# Fitting a nanobody to a DUF4375 protein

At the heart of this site sat a methionine, reaching out from a helix to meet all three CDR loops of a nanobody. It belonged to our target, a DUF4375 domain-containing protein from Clostridiaceae.

The target sequence: MEKETCNIICIEKDQERNAIIELTENEDTVTIKFSVGELVLTKEGDNYFETLIKLREELEKMDIKLLCKGCCKNVYPSGMLLNMGAGRNAYTLIYGEQAKRNSLVDIFDTCLLDEYATIQEQSEYFENWILSLRR

The starting nanobody: QVQLQESGGGLVQAGGSLRLSCAASGSDTDFIDMGWYRQAPGKQREFVAISLDRLNNYAGSVKGRFTISRDNAKNTVYLQMNSLEPEDTAVYYCNVGNMVNEYWGQGTQVTVSA

The two are predicted to dock like this:
Amino acid sequence: MEKETCNIICIEKDQERNAIIELTENEDTVTIKFSVGELVLTKEGDNYFETLIKLREELEKMDIKLLCKGCCKNVYPSGMLLNMGAGRNAYTLIYGEQAKRNSLVDIFDTCLLDEYATIQEQSEYFENWILSLRR
Amino acid sequence: QVQLQESGGGLVQAGGSLRLSCAASGSDTDFIDMGWYRQAPGKQREFVAISLDRLNNYAGSVKGRFTISRDNAKNTVYLQMNSLEPEDTAVYYCNVGNMVNEYWGQGTQVTVSA
Repeated sequence: MEKETCNIICIEKDQERNAIIELTENEDTVTIKFSVGELVLTKEGDNYFETLIKLREELEKMDIKLLCKGCCKNVYPSGMLLNMGAGRNAYTLIYGEQAKRNSLVDIFDTCLLDEYATIQEQSEYFENWILSLRR
Repeated sequence: QVQLQESGGGLVQAGGSLRLSCAASGSDTDFIDMGWYRQAPGKQREFVAISLDRLNNYAGSVKGRFTISRDNAKNTVYLQMNSLEPEDTAVYYCNVGNMVNEYWGQGTQVTVSA
């Protein structure tokens, strides 16, 4: 069982707050524990990216924006990354260009507010990116 | 069309080594992800290793014993398996892809005798 702690900025009502993210891996599951002030949310799943989506569903209802790469508009994992490495990594996508190995990022690295997207916006960017690869 | 050619499996005594290879060919071989899965009799297919940029990930059961590597010029991914144990007996599948497409090999048998 591996445990890791990250400090990530989140935005609530236009104010920056420091969130504490605790990451735990067991053989087949991962856990994300999110803490800011008195709010504590814990989600469990098969990989970090999909577990982060479960956390984001709650945070979006509360209008809390978690500023990490996994919440960026143009960041998305391949199917293989979801199944082969706990879903910790994803690719940065640029319209018209195939993803490259060197565009790999850790989904818990910090991102800027300008890069943030909702789950829906991130999914739409990915779909549009796929279309952009066509002639 | 993508074709995957796996090789290097076989029978080996415990403590021995094998090196698997998987060569990809065809018109759409610009892969960013390359890795290996395995399936033992009566068990579900499980992750073994994936080659990522500047780092590799391994299943806990093989870490320290197996090494994944790739040769991008040959579109080939390798799995060096050292200190093999009977529990490593399985069909090993190579798996390659990009963000849009994913391909699987037919599998190569690895059998480790006590």

Nobody measured binding here: every structure and outcome came from a model that predicts structures. Residues are numbered sequentially along each chain, without an antibody scheme.

That methionine was target M80, and binder D33, I50, N95 and E102 surrounded it. Binder Y37 and F47 met target M84, binder I32 lay against target Y91 and R101, and binder M99 reached into an aromatic patch. In each round, a script mutated the incumbent, the best design so far. Mutations always refer to the binder.

## Round 1: G35I and I50V

We begin with G35I in CDR1 and I50V in CDR2, which were predicted to be very harmful. G35 had grazed target M80 and M84, while I50 rested against both. Afterwards, the model could not place the nanobody reliably. Perhaps isoleucine crowded the space that glycine left for the methionines. The starting design stayed.

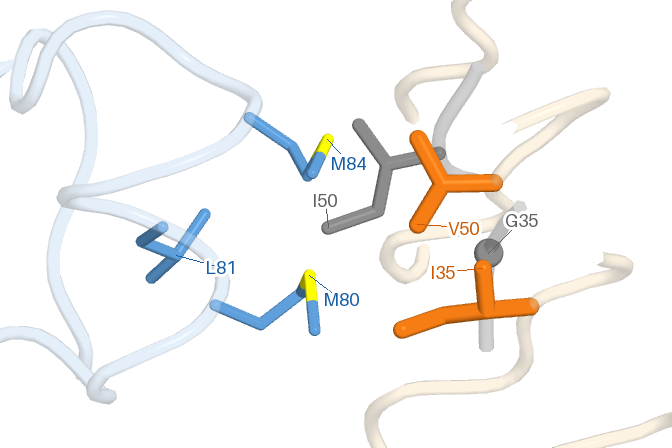
G35I and I50V, with old side chains in gray, new ones in orange, and target M80, L81 and M84 in blue. The close-ups each come from a single predicted structure, whose polar contacts are dashed; a bond that most other predictions lack is treated as absent in the text.

## Round 2: I32L and D53S

With I32L in CDR1 and D53S in CDR2, the nanobody was predicted to bind worse, so neither was kept. Leucine retained isoleucine's neighbors, target Y91, A99, K100 and R101. Serine hydrogen-bonded to the R101 backbone but gave up aspartate's contact with target N102. Removing a negative charge beside an arginine may have contributed.

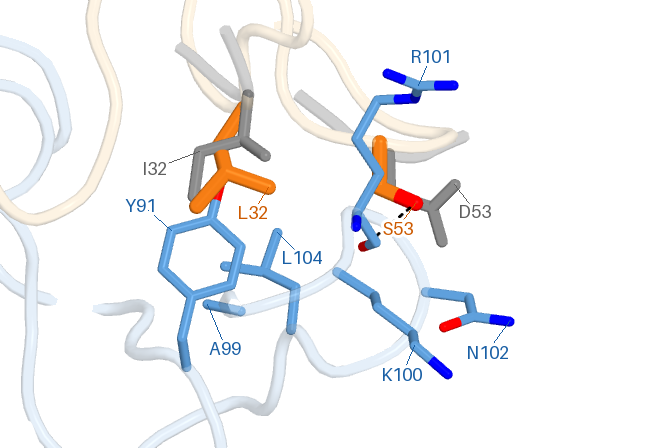
I32L and D53S beside target Y91, A99, K100, R101 and N102.

## Round 3: D30N and N57K

D30N in CDR1 and N57K in CDR2 were computed to be favorable, giving a new incumbent. D30 had lacked a steady partner, whereas asparagine hydrogen-bonded to target Q98. N57 had simply rested on target G85; the longer lysine added hydrogen bonds to that residue's backbone and to target N89. Either new donor could explain the gain.

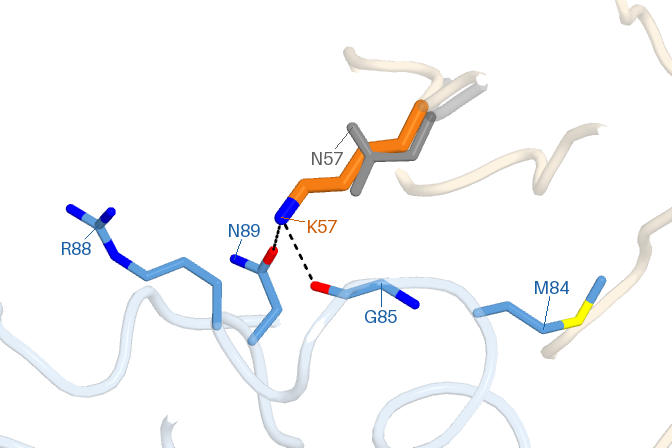
N57K among target M84, G85, R88 and N89.

## Round 4: M34I and N95F

Next came M34I in CDR1 and N95F in CDR3, which were expected to hurt badly and were dropped. Position 34 still only brushed the target, and phenylalanine lay on target M80 as asparagine had. Elsewhere, the recently acquired hydrogen bonds to target Q98 and G85 disappeared, suggesting that the bulkier ring or the branched isoleucine shifted the fit.

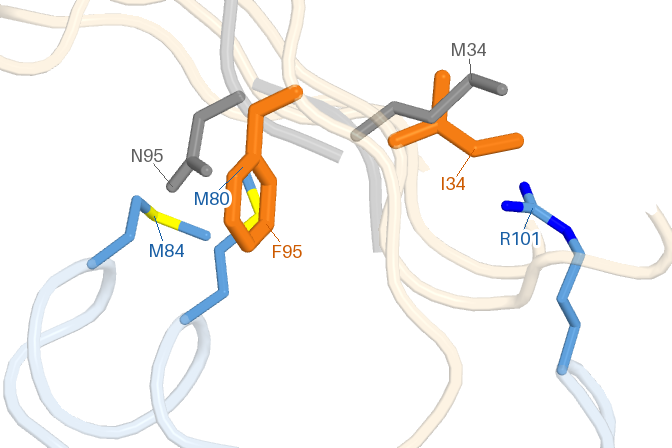
M34I and N95F with target M80, M84 and R101.

## Round 5: D33V and G97W

D33V in CDR1 and G97W in CDR3 made binding far less likely, by the model, and the incumbent stood. D33 had hydrogen-bonded to target S78 and Y91, while G97 skimmed target M80. The variant had no dependable binding geometry. Valine's side chain cannot make those bonds, and tryptophan may have needed more room than was available.

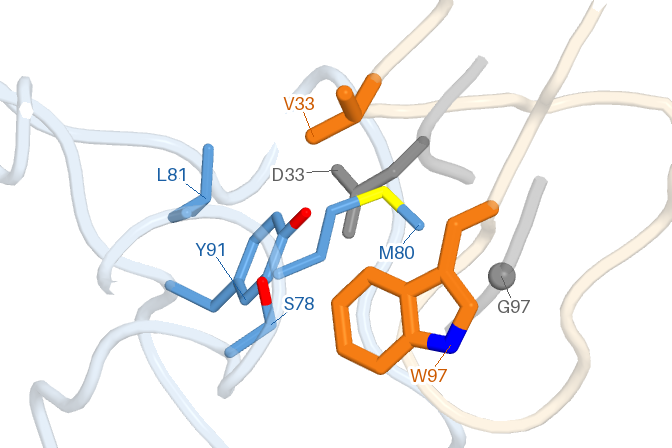
D33V and G97W near target S78, M80, L81 and Y91.

## Round 6: M34Y and E102L

The pairing of M34Y in CDR1 with E102L in CDR3 was computed to be strongly unfavorable and was discarded. Tyrosine, like methionine, hardly reached target M80. Leucine still touched M80, but lost glutamate's hydrogen bond to its backbone and the contact with target G79. Even beside a greasy methionine, a polar group may have been useful.

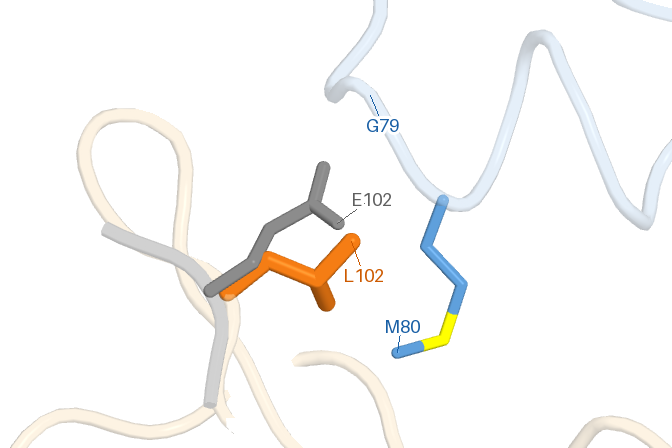
E102L next to target G79 and M80.

## Round 7: D33F and E102K

What about D33F in CDR1 with E102K in CDR3? This design was predicted to bind far worse, and the incumbent remained. The two acids had supplied hydrogen bonds to target S78, Y91 and the M80 backbone; without them, no convincing complex emerged. The bulky ring, the reversed charge or both could have been responsible.

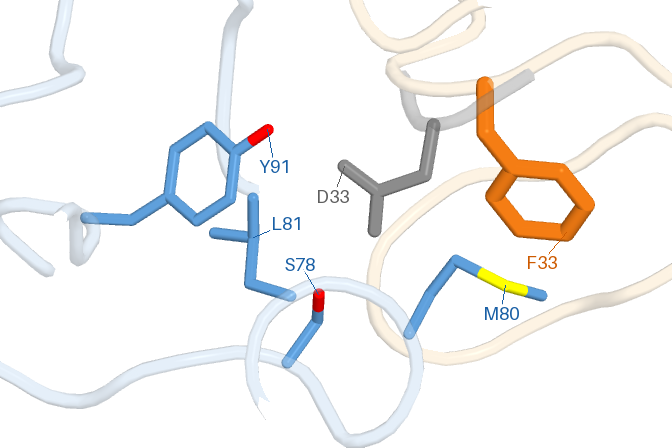
D33F alongside target S78, M80, L81 and Y91.

## Round 8: N30L and I32N

Two CDR1 mutations, N30L and I32N, were expected to hurt and went no further. Leucine abandoned the hydrogen bond to target Q98. Asparagine at 32 stayed against target Y91 and R101 and bonded to the backbone of target A99, but offered less nonpolar surface than isoleucine. A new salt bridge between binder D53 and R101 apparently could not compensate.

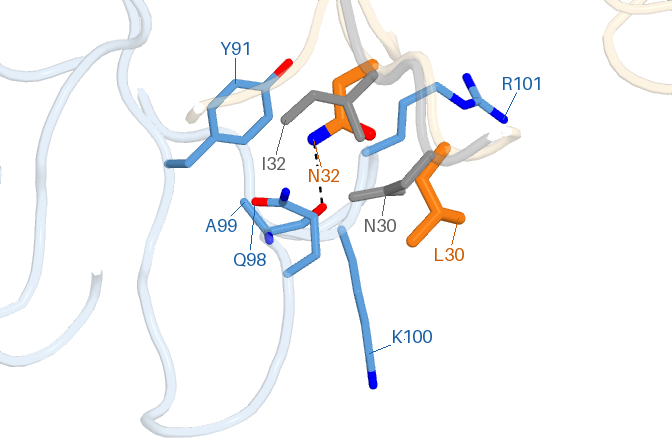
N30L and I32N with target Y91, Q98, A99, K100 and R101.

## Round 9: D33E and N98A

D33E in CDR1 and N98A in CDR3 were predicted to be severely harmful, leaving the incumbent in place. The model found no trustworthy arrangement. Since N98 had only grazed target S78, suspicion fell on position 33. Glutamate preserved the charge, but its extra methylene probably spoiled the geometry for hydrogen bonding to target S78 and Y91.

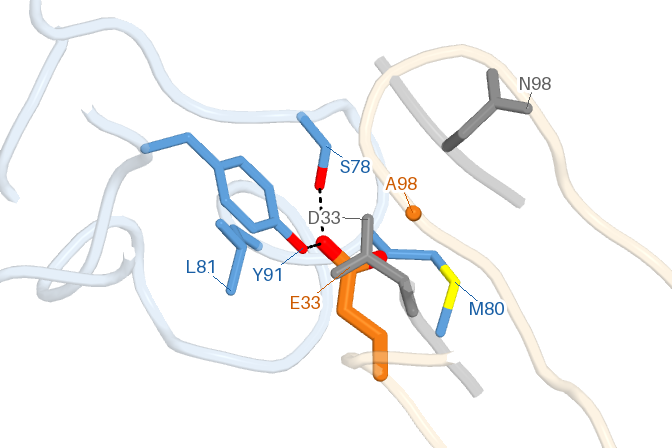
D33E and N98A beside target S78, M80, L81 and Y91.

## Round 10: G35V and K57P

Carrying G35V in CDR1 and K57P in CDR2, the nanobody was much less likely to bind, by the model, and was set aside. Valine pressed on target M80 and M84 more fully than glycine had, but binder I50 lost touch with M80. Proline surrendered lysine's bonds to target G85 and N89. Crowding and lost polar contacts were both plausible causes.

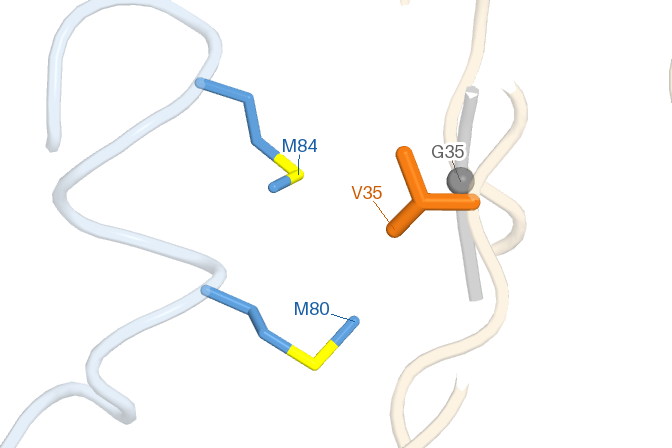
G35V with target M80 and M84.

## Round 11: F31L and L55G

F31L in CDR1 and L55G in CDR2 were predicted to be helpful, and both joined the incumbent. Neither position touched the target steadily, before or after, so direct contacts did not explain it. The loops may have resettled: binder D53 gained a salt bridge with target R101, and binder R54 reached target L104. Binder N30 moved its hydrogen bond from target Q98 to the backbone of target A99, while some other hydrogen bonds lapsed.

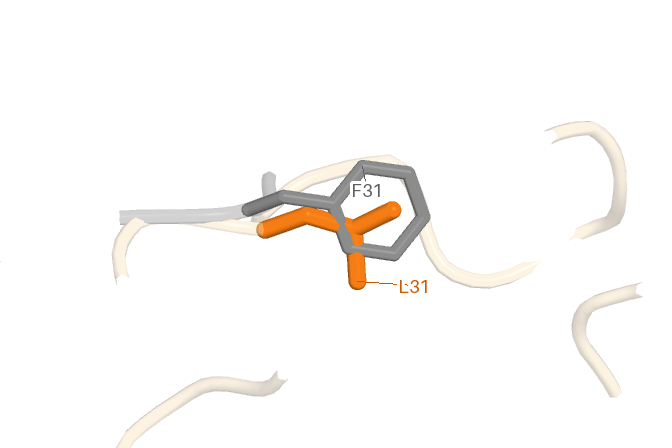
F31L, with no target residue near enough to be drawn.

## Round 12: N30S, I50Y and R54F

Together, N30S in CDR1 and I50Y and R54F in CDR2 were computed to be unfavorable, and none was retained. Serine bonded to target Q98 instead of A99. Tyrosine spread from target M84 onto M80 and L81, and phenylalanine kept arginine's contacts with target L104 and V105. However, the salt bridges from binder D53 to target R101 and binder K57 to target E25 vanished, possibly outweighing the extra packing.

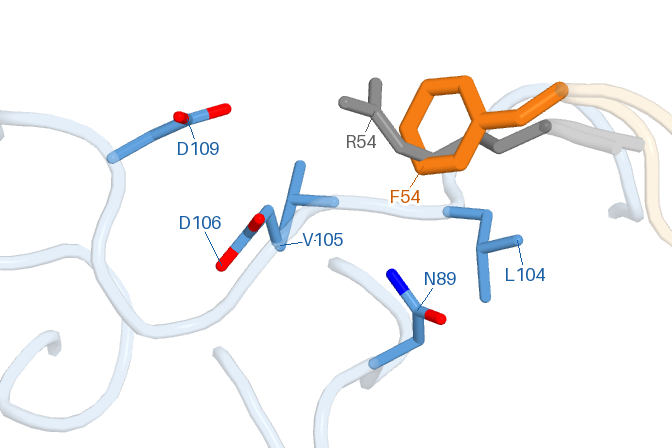
R54F near target N89, L104, V105, D106 and D109.

## Round 13: N30D and L52V

The reversion N30D in CDR1, combined with L52V in CDR2, was expected to hurt greatly, so the incumbent held. Aspartate remained against target Q98 but lost the hydrogen bond to the backbone of target A99, perhaps because it lacks asparagine's donor group. Valine, shorter than leucine, scarcely reached target L104, which probably weakened a hydrophobic contact.

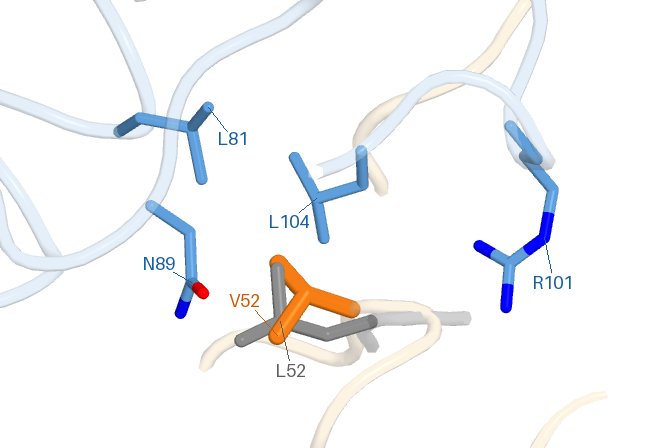
L52V among target L81, N89, R101 and L104.

## Round 14: D33V and S51K

D33V returned in CDR1, now with S51K in CDR2, and the variant was predicted to bind much worse. Valine lay against target M80 and L81 without aspartate's hydrogen bonds to target S78 and Y91. Position 51 lost the bond from its backbone to target R101. Nonpolar contact seemed a poor substitute for those bonds, and both mutations were dropped.

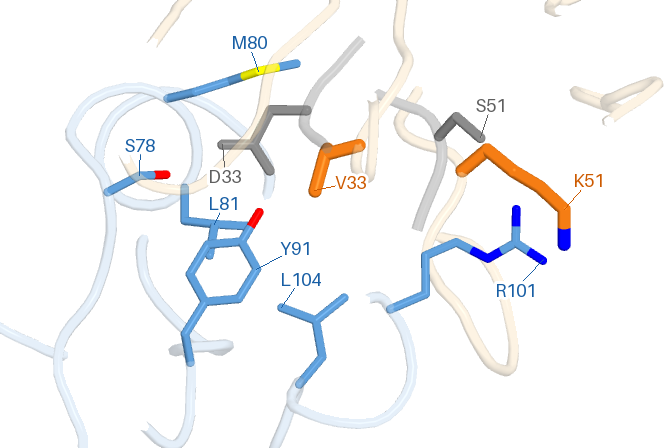
D33V and S51K with target S78, M80, L81, Y91 and R101.

## Round 15: I32T and G97V

For I32T in CDR1 and G97V in CDR3, the computed effect was highly unfavorable, and the incumbent survived. I32 had nestled against target Y91, A99 and R101, with G97 just reaching target M80. The variant could not be positioned with confidence. Threonine may have been too small and polar, or valine too bulky for the glycine's place.

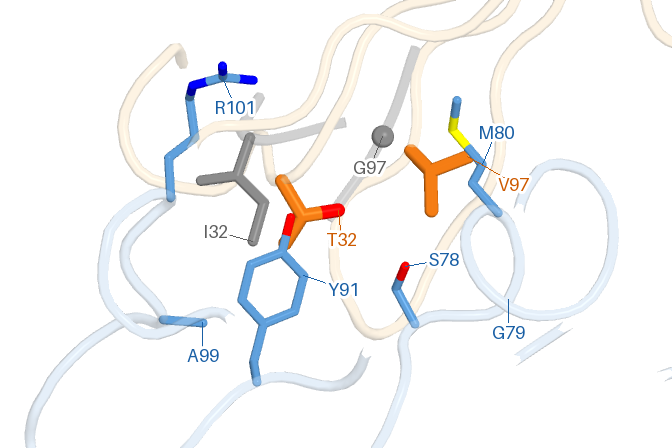
I32T and G97V, laid onto the earlier design's pose, near target M80, Y91, A99 and R101.

## Round 16: N56A, K57R and V100L

N56A and K57R in CDR2, with V100L in CDR3, were expected to help, and all three were carried forward. Position 56 still had no steady partner. Arginine kept lysine's salt bridge with target E25 and contact with target G85, adding a hydrogen bond to the backbone of target M84. Leucine reached target I130, where valine had made no lasting contact. Longer reach at either position may have accounted for the improvement.

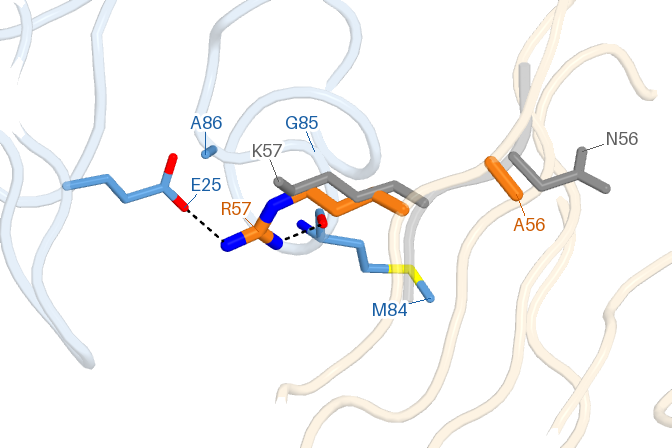
N56A and K57R beside target E25, M84, G85 and A86.

## Round 17: D53P, R57K and M99I

D53P and R57K in CDR2, plus M99I in CDR3, were predicted to be harmful and were rejected. Proline still touched target R101 and L104 but could form no salt bridge. Lysine lost arginine's bond to the backbone of target M84. Isoleucine stayed in the aromatic patch, gaining target A99 but losing Y76 and P77; flexible methionine may have fitted it better.

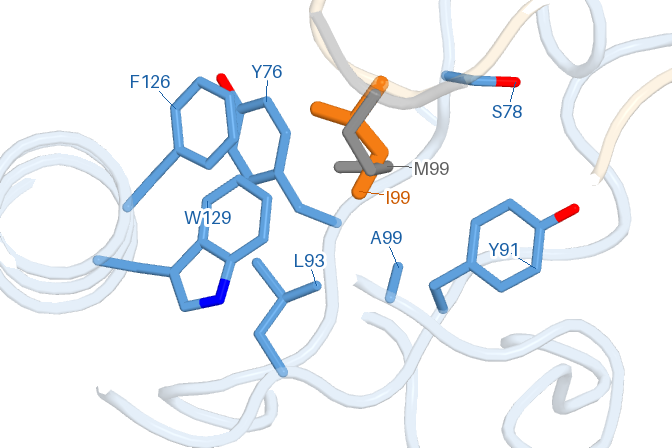
M99I among target Y76, Y91, L93, F126 and W129.

## Round 18: I50V and L52I

Two CDR2 mutations, I50V and L52I, left the nanobody less likely to bind, by the model, and the incumbent was unchanged. Valine kept target M84 but no longer reached M80. Isoleucine only brushed target L104, where leucine had rested. Both replacements were still hydrophobic, so length and branching probably mattered.

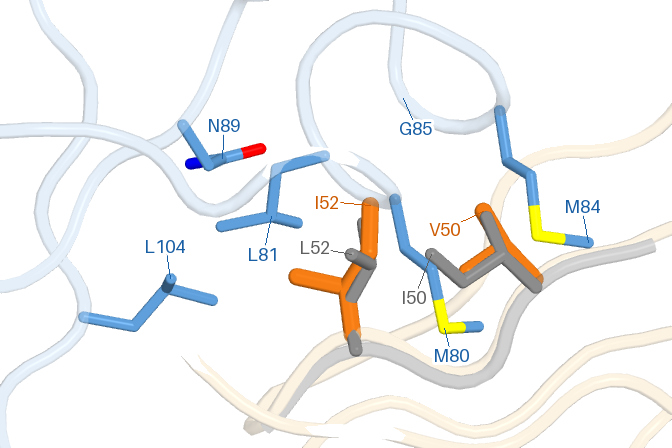
I50V and L52I with target M80, M84, N89 and L104.

## What this target wanted

The best design overall came from round 16 and was predicted to bind far better than the start. It carried D30N, F31L, L55G, N56A, N57R and V100L.

Its sequence: QVQLQESGGGLVQAGGSLRLSCAASGSDTNLIDMGWYRQAPGKQREFVAISLDRGARYAGSVKGRFTISRDNAKNTVYLQMNSLEPEDTAVYYCNVGNMLNEYWGQGTQVTVSA

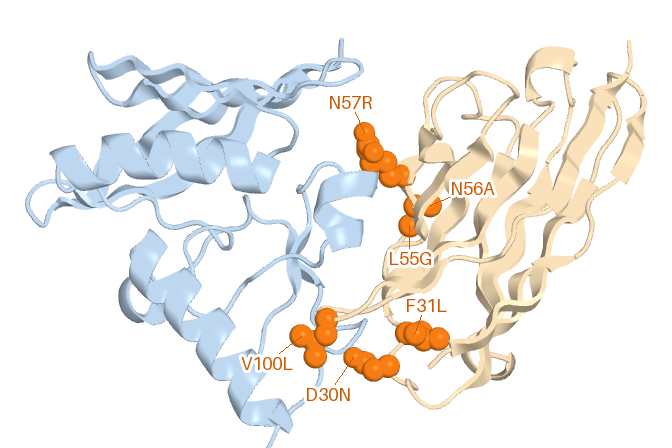
The whole final complex, with the target in pale blue, the binder in pale orange and side chains that differ from the start as orange spheres.

So what should we take away? Because mutations always came in groups, each preference is an inference. At the center, the predictions favored a short acid, binder D33, bonding to target S78 and Y91. Around it they favored hydrophobic side chains of particular shapes: binder I32 against target Y91 and R101, I50 across target M80 and M84, L52 on target L104, M99 in the aromatic patch and L100 on target I130. Binder Y37 and F47 also covered M84 but were never varied.

Toward the edges, the predictions favored polar partners: asparagine at binder position 30 near target Q98 and A99, aspartate at 53 for target R101, arginine at 57 for target E25 and the M84 backbone, and glutamate at 102 for the M80 backbone.

They disfavored designs that replaced binder D33, even with glutamate, reshaped I50 or L52, or gave up the salt bridges. They also ran against added bulk at binder G35, N95 and G97, where the target's central methionine seemed to need its room.